# Nanobody mutations against a Eubacteriales helix-turn-helix transcriptional regulator

The site on this helix-turn-helix transcriptional regulator from Eubacteriales posed a mixed chemical problem. Methionine, alanine and valine side chains lay among histidines, acidic residues and exposed backbone, so a binder had to cover nonpolar surface while accommodating the polar groups beside it.

Target sequence: MQSYERKQGRQMPQFVQTEQQRELIESLVRELPLYRKKMHMSQAELGDAIGKSRQKISEMERGAAPLGWDTYLAILMVLGAHGVLEPRGRDAERLAATGKLIGGRIRL

Starting nanobody (VHH) sequence: DVQLQESGGGLVQAGGSLRLSCAASGSTIGKYFIGWWRQAPGKEREFVARISPSGNILLADSVKGRFTISIDSAENTLALQMNRLKPEDTAVYYCFALRGSLYWGQGTQVTVSS

Predicted complex (target, then binder):
């Protein structure tokens, strides 16, 4: 059970997202309303699951607010817990690429 | 933090019923998305059912009409009533809770003989 919540340590400064992170985030955001529908989950409920307000979720889905890397990882956890990530295709590629960036395998 | 402990597994003949329980401690169960996964030998894990904090229920297609998921707030437990069991339901069943983090129980074995 390796966690990517590593901390630390240190106060997390505002890091510039890499192009790889940005591409993964954008891919997820485009499909987020569909994933919520599959999970029978309102924006408010997704917010509750990851510690964000309904309004913040709405803004992120509309592209009106940025989605940070930590929020992206939290959303992946919620999707994995609901079994809505397909074992092949785009979902699998997203998980593999995310695993490379955090230095480990994502266990969902 | 919440700790989860499953119980109620066992051996049952096809067509029979079992009721699984998941006892939660350390926190109130109703604050979580809480539900069940299962894993049969040699197969990938499979989502079974979940209740949201607002009471919305999601069931996998393979168990709709046969399984019922519920919460007993007074006992702080989650239950899975499994009716008309099939050999394909044979698996270890795991309780999970989700709110900010994902928590798992250790699992309980269900075996359905034909």
């Amino acid at each position: 059970m390796q966690s990517y919540e590593r901390k630390q340590g240190r106060q997390m400064p505002q890091f510039v997202q890499t192009e790889q992170q940005r591409e993964l985030i954008e891919s997820l955001v485009r499909e987020l309303p569909l994933y919520r529908k599959k999970m029978h989950m309102s924006q408010a409920e997704l917010g509750d699951a990851i510690g964000k307000s309904r309004q913040k979720i709405s803004e992120m889905e509309r592209g009106a607010a940025p989605l940070g890397w930590d929020t992206y990882l939290a959303i992946l956890m919620v999707l994995g817990a609901h079994g809505v990530l397909e074992p092949r295709g785009r979902d699998a590629e997203r998980l593999a690429a995310t695993g490379k960036l955090i230095g480990g395998r994502i266990r969902l | 933090d919440v700790q989860l402990q499953e119980s109620g597994g066992g051996l049952v003949q096809a067509g029979g019923s079992l009721r699984l329980s998941c006892a939660a401690s350390g926190s109130t169960i109703g604050k979580y998305f809480i539900g069940w996964w299962r894993q049969a030998p040699g197969k990938e894990r499979e989502f079974v059912a979940r209740i949201s904090p607002s009471g919305n229920i999601l069931l996998a297609d393979s168990v709709k009409g046969r399984f019922t998921i519920s919460i007993d707030s007074a006992e702080n437990t989650l239950a899975l009533q499994m009716n008309r069991l099939k050999p394909e339901d044979t698996a270890v069943y795991y309780c999970f809770a989700l709110r900010g983090s994902l928590y798992w129980g250790q699992g309980t074995q269900v075996t359905v003989s034909s």

All structures and outcomes here were computed, with each variant judged by its predicted interface and none by experiment. Residues are numbered sequentially along each chain, without an antibody numbering scheme.

In the starting model, the binder's CDR1 and CDR2 met the target between Met39 and Ala49. CDR3 reached target Ala49 and the helix carrying Met77, Val78 and Ala81, while framework residues Trp37 and Phe47 covered the end of that helix. Each variant was made from the working design, the best one so far, and compared with it. All mutations were in the binder.

1. With p.Leu58Thr in CDR2, the modelled interface deteriorated sharply. Leu58 had rested against target Met39 and His40, and the variant could not be placed reliably on the target. Threonine is shorter and more polar, so it probably covered that patch less well.

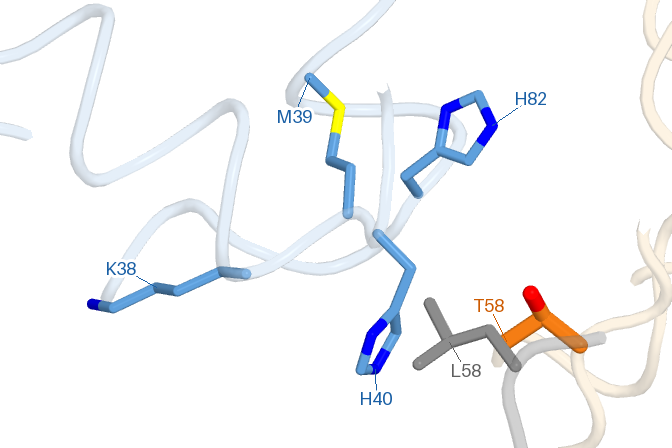
The p.Leu58Thr mutation, with the old side chain in gray, the new one in orange and target Lys38, Met39, His40 and His82 in blue. In every panel, a dashed line is a polar contact in that particular model; a bond that most other predictions lack is treated as absent in the text.

2. At the same position, p.Leu58Arg was expected to hurt badly. No dependable binding arrangement emerged. Arginine has the length to reach target Met39 and His40, but it would put a positive charge near target Lys38. Together with the threonine result, this suggested that leucine's nonpolar shape suited the spot.

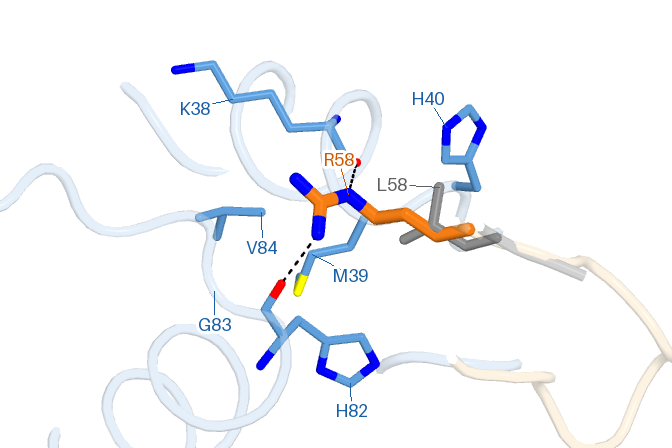
The p.Leu58Arg mutation beside target Lys38, Met39, His40 and His82.

3. The CDR3 mutation p.Ser101His left the modelled interface about the same. Histidine, like serine, only grazed target Met77. Elsewhere, binder Asn56 gained a hydrogen bond to target Glu45, while binder Arg45 came near the like charge of target Arg107. These shifts may have offset each other or simply mattered little. Ser101 stayed in the working design.

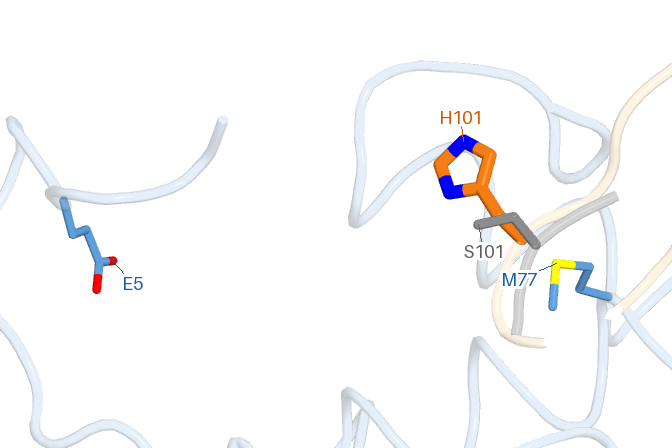
The p.Ser101His mutation with target Glu5 and Met77.

4. The modelled interface deteriorated with p.Leu98Asp in CDR3. Leucine had lain against target Met77 and Val78, and the prediction was too uncertain to assign contacts to aspartate. A carboxylate is costly to strip of water, which may have counted against it beside these nonpolar side chains.

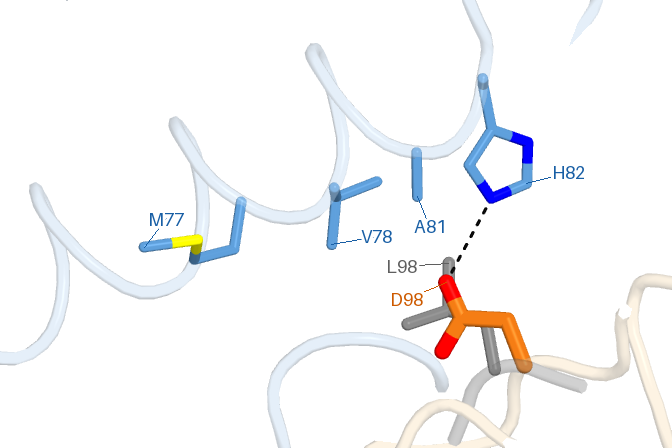
The p.Leu98Asp mutation among target Met77, Val78, Ala81 and His82.

5. Also in CDR3, p.Phe96Tyr was expected to hurt considerably. Phenylalanine had made only glancing contact with target Ala81, yet adding a hydroxyl left the binder's placement in doubt. That light contact did not explain so large an effect, though the hydroxyl may have lacked room or a hydrogen-bond partner.

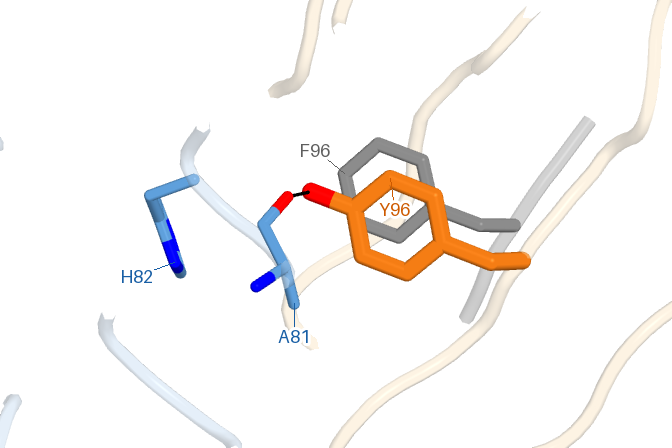
The p.Phe96Tyr mutation next to target Ala81 and His82.

6. In CDR1, p.Phe33Tyr made the modelled interface deteriorate. The phenylalanine ring had sat against target Met41, Glu45 and Ala49, whereas the variant gave no trustworthy complex. Tyrosine keeps the ring, so the likely difficulty was fitting its hydroxyl into an already close contact.

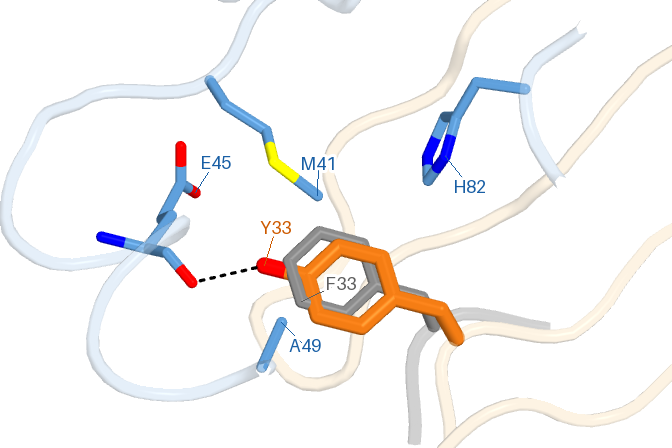
The p.Phe33Tyr mutation with target Met41, Glu45, Ala49 and His82.

7. The pair p.Ser52Ala + p.Leu102Thr, in CDR2 and CDR3, was expected to hurt. Ser52 had formed a hydrogen bond with target Glu45, and Leu102 had covered target Met77 and Ala81. The new contacts could not be established, but alanine lacks the bonding hydroxyl and threonine offers less nonpolar surface than leucine. This variant did not separate the two effects.

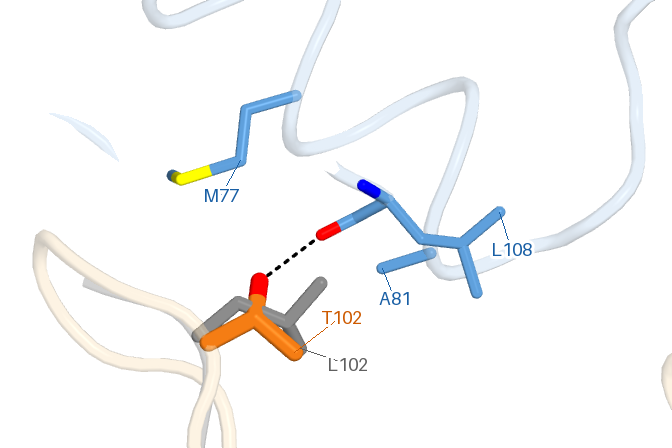
The p.Leu102Thr mutation near target Met77, Ala81 and Leu108.

8. With p.Ser101Asp + p.Leu102Phe in CDR3, the modelled interface deteriorated greatly. The binder had no well-defined position on the target. Aspartate added a charge where serine had skimmed target Met77, and a rigid ring replaced the leucine that had fitted against target Met77 and Ala81. The charge, the bulk or both could have been responsible.

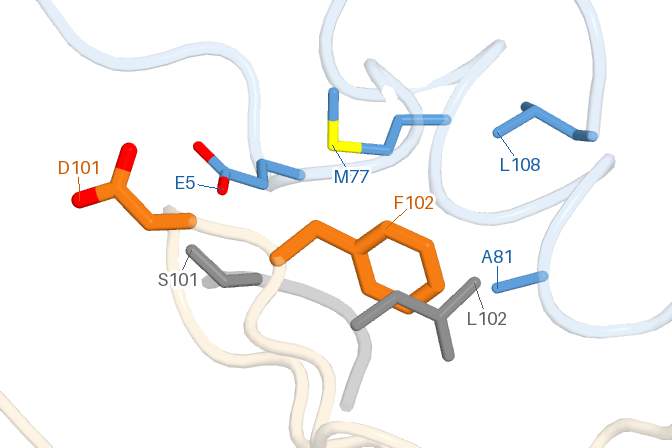
The p.Ser101Asp + p.Leu102Phe mutations with target Glu5, Met77, Ala81 and Leu108.

9. The CDR3 mutation p.Leu98Phe was expected to hurt severely. Leucine's fit against target Met77 and Val78 gave way to an unreliable model. Because phenylalanine is also nonpolar, the result pointed to size or shape, with perhaps too little space for a ring against this helix.

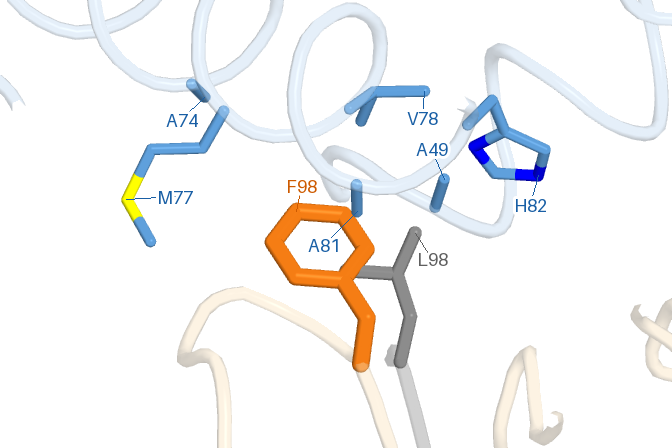
The p.Leu98Phe mutation among target Ala49, Met77, Val78, Ala81 and His82.

10. The modelled interface deteriorated steeply with p.Arg50Lys in CDR2. Arginine had hydrogen-bonded to the backbone of target Met39 and to target His82, while also lying against that histidine. The lysine variant could not be positioned with confidence. Lysine keeps the charge, so the flat guanidinium group, able to donate hydrogen bonds in several directions, was probably what mattered.

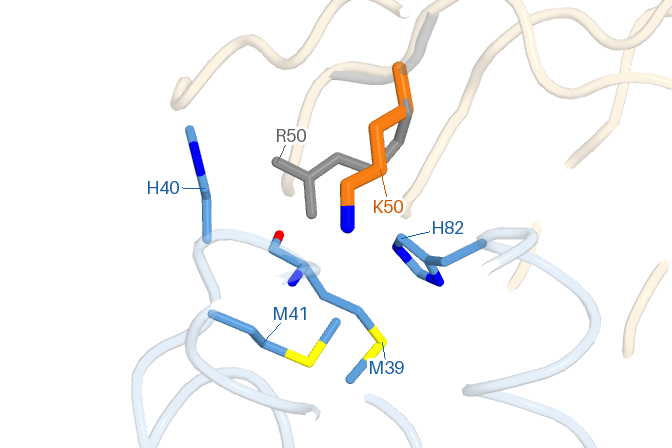
The p.Arg50Lys variant laid onto the earlier design's pose, with target Met39, His40, Met41 and His82.

11. Combining p.Phe33Leu + p.Asn56Lys, in CDR1 and CDR2, was expected to hurt a great deal. Phe33 had covered target Met41, Glu45 and Ala49, while Asn56 had only brushed target His40 and Glu45. Where their replacements would sit remained unresolved. Loss of the ring's broad face was a plausible cause, but the longer, charged lysine could also have contributed.

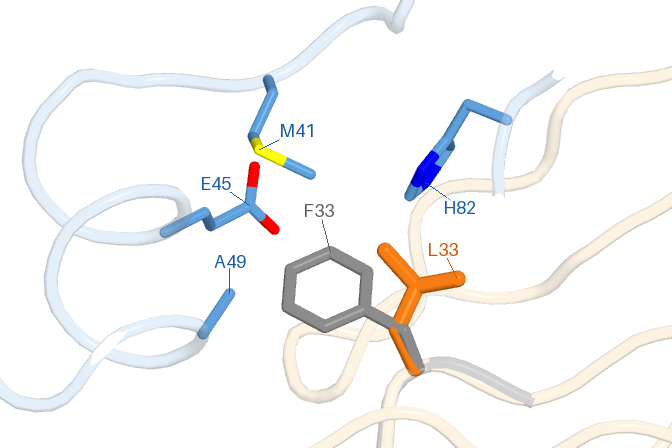
The p.Phe33Leu mutation laid onto the earlier design's pose, with target Met41, Glu45, Ala49 and His82.

12. With p.Ile34Met in CDR1, the modelled interface improved. Neither side chain made persistent contact with the target, although binder Asn56 gained a hydrogen bond to the backbone of target His40. The benefit was presumably indirect, perhaps because flexible methionine altered the packing that supports the binding loops. This variant became the working design.

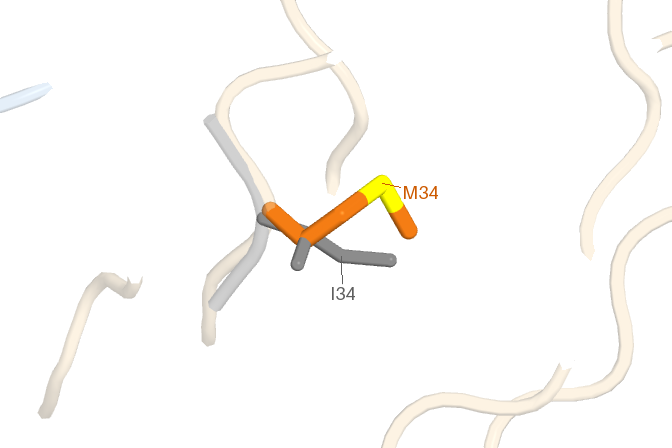
The p.Ile34Met mutation, with no target residue near enough to be drawn.

13. In CDR3, p.Ser101Gly + p.Leu102Asp made the modelled interface deteriorate drastically. No credible complex was predicted. Aspartate put a charge where leucine had shielded target Met77 and Ala81, and glycine, replacing a serine at the fringe of the contact, may have loosened the loop. Every pair that replaced Leu102 had fared poorly, which implicated that residue without isolating it.

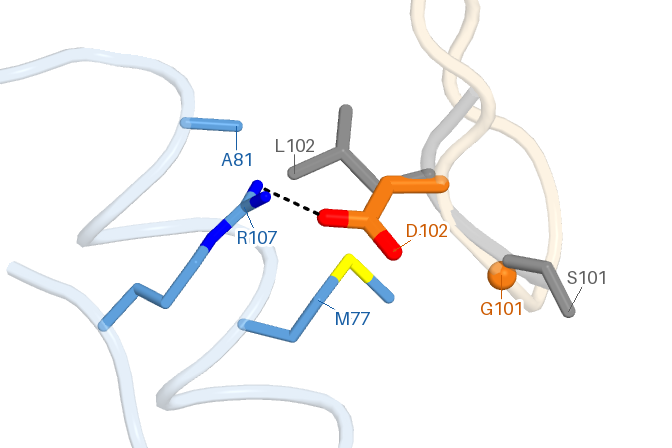
The p.Ser101Gly + p.Leu102Asp mutations with target Met77, Ala81 and Arg107.

14. The CDR1 mutation p.Gly30Arg was expected to make little difference. Neither glycine nor arginine engaged the target consistently, which probably explained why so large a change in size and charge was tolerated. It was not carried forward.

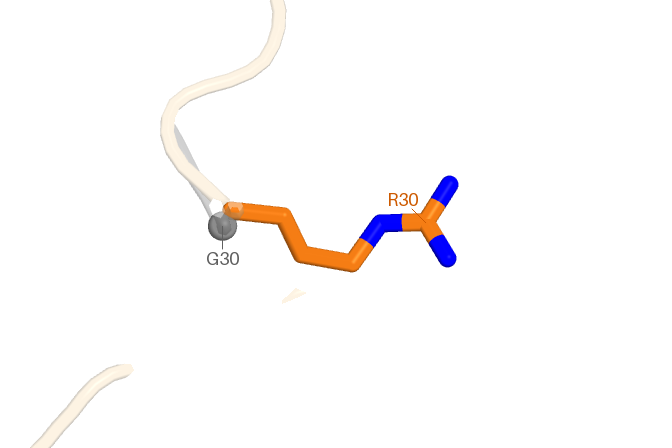
The p.Gly30Arg mutation, with no target residue within drawing distance.

15. The modelled interface improved with p.Phe96Trp in CDR3. Where phenylalanine had scarcely reached target Ala81, tryptophan settled against it. The fused rings apparently bridged the gap with a broader, mostly nonpolar face, something tyrosine's added hydroxyl could not have supplied. Trp96 joined Met34 in the working design.

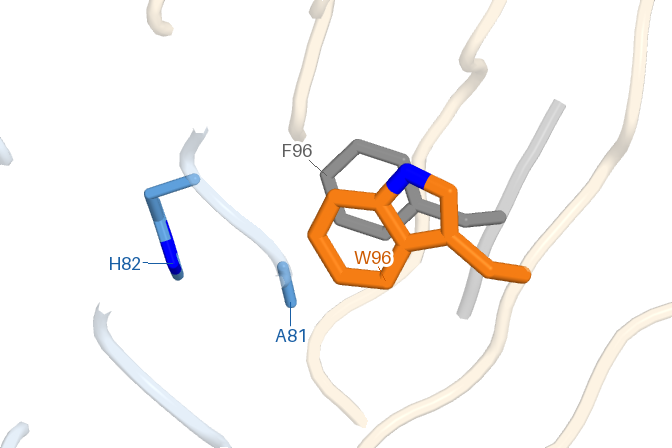
The p.Phe96Trp mutation next to target Ala81 and His82.

16. The pair p.Ser52Ala + p.Leu98Asn, in CDR2 and CDR3, was expected to help. Ala52 gave up serine's hydrogen bond to target Glu45 and kept only a faint contact. Whereas Leu98 had leaned on target Met77 and Val78, Asn98 lay against target Ala49 and hydrogen-bonded to its backbone and to target His82. Binder Phe33 and Trp96 also closed against that histidine, and binder Phe47 reached target Gly83. A neutral amide of about leucine's size can donate hydrogen bonds without aspartate's charge or phenylalanine's bulk, which may explain the different outcomes at position 98. However, neither mutation was tested alone, and the earlier variants there lacked Met34 and Trp96. Both mutations were kept.

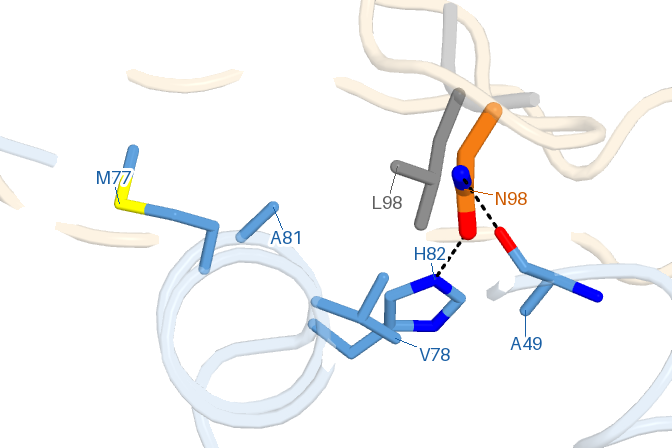
The p.Leu98Asn mutation among target Ala49, Met77, Val78, Ala81 and His82.

The best design overall carried p.Ile34Met + p.Ser52Ala + p.Phe96Trp + p.Leu98Asn. Its interface was predicted with confidence and was greatly improved over that of the starting model.

Final nanobody sequence: DVQLQESGGGLVQAGGSLRLSCAASGSTIGKYFMGWWRQAPGKEREFVARIAPSGNILLADSVKGRFTISIDSAENTLALQMNRLKPEDTAVYYCWANRGSLYWGQGTQVTVSS

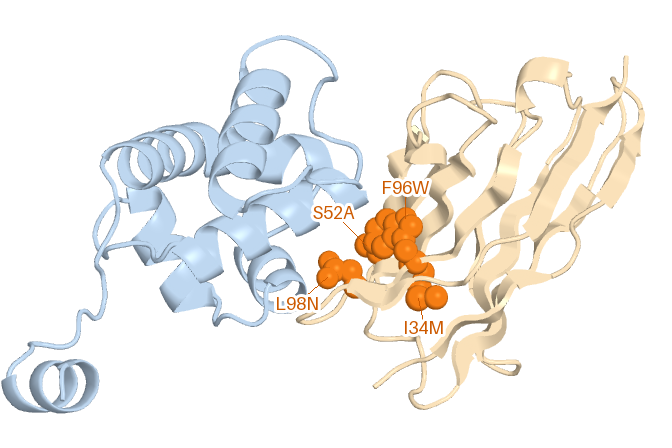
The whole final complex, with the target in pale blue, the binder in pale orange and the side chains that differ from the start as orange spheres.

Against this target, the predictions favored aromatic cover around the end of the helix bearing Ala81 and His82, supplied by binder Phe33, Trp37, Phe47 and Trp96. Alongside those rings they favored well-placed hydrogen-bonding side chains: binder Arg50 linked target His82 to the backbone of target Met39, and binder Asn98 linked it to the backbone of target Ala49. Leucine suited binder position 58, against target Met39 and His40, and probably position 102, against target Met77 and Ala81. In the final model, binder Arg99 also formed a salt bridge with target Asp48, binder Gly100 bonded backbone to backbone with target Asp48 and Ala49, and binder Trp37 and Trp104 met target Leu108. Away from the contact, methionine was preferred to isoleucine at binder position 34.

The predictions disfavored tyrosine at binder positions 33 and 96, lysine at 50, threonine or arginine at 58, and aspartate or phenylalanine at 98. Replacing Leu102 also looked risky, though it was only tried in pairs. The binder tolerated arginine at 30 and histidine at 101 without gain, and in the final design it could do without the hydrogen bond from Ser52.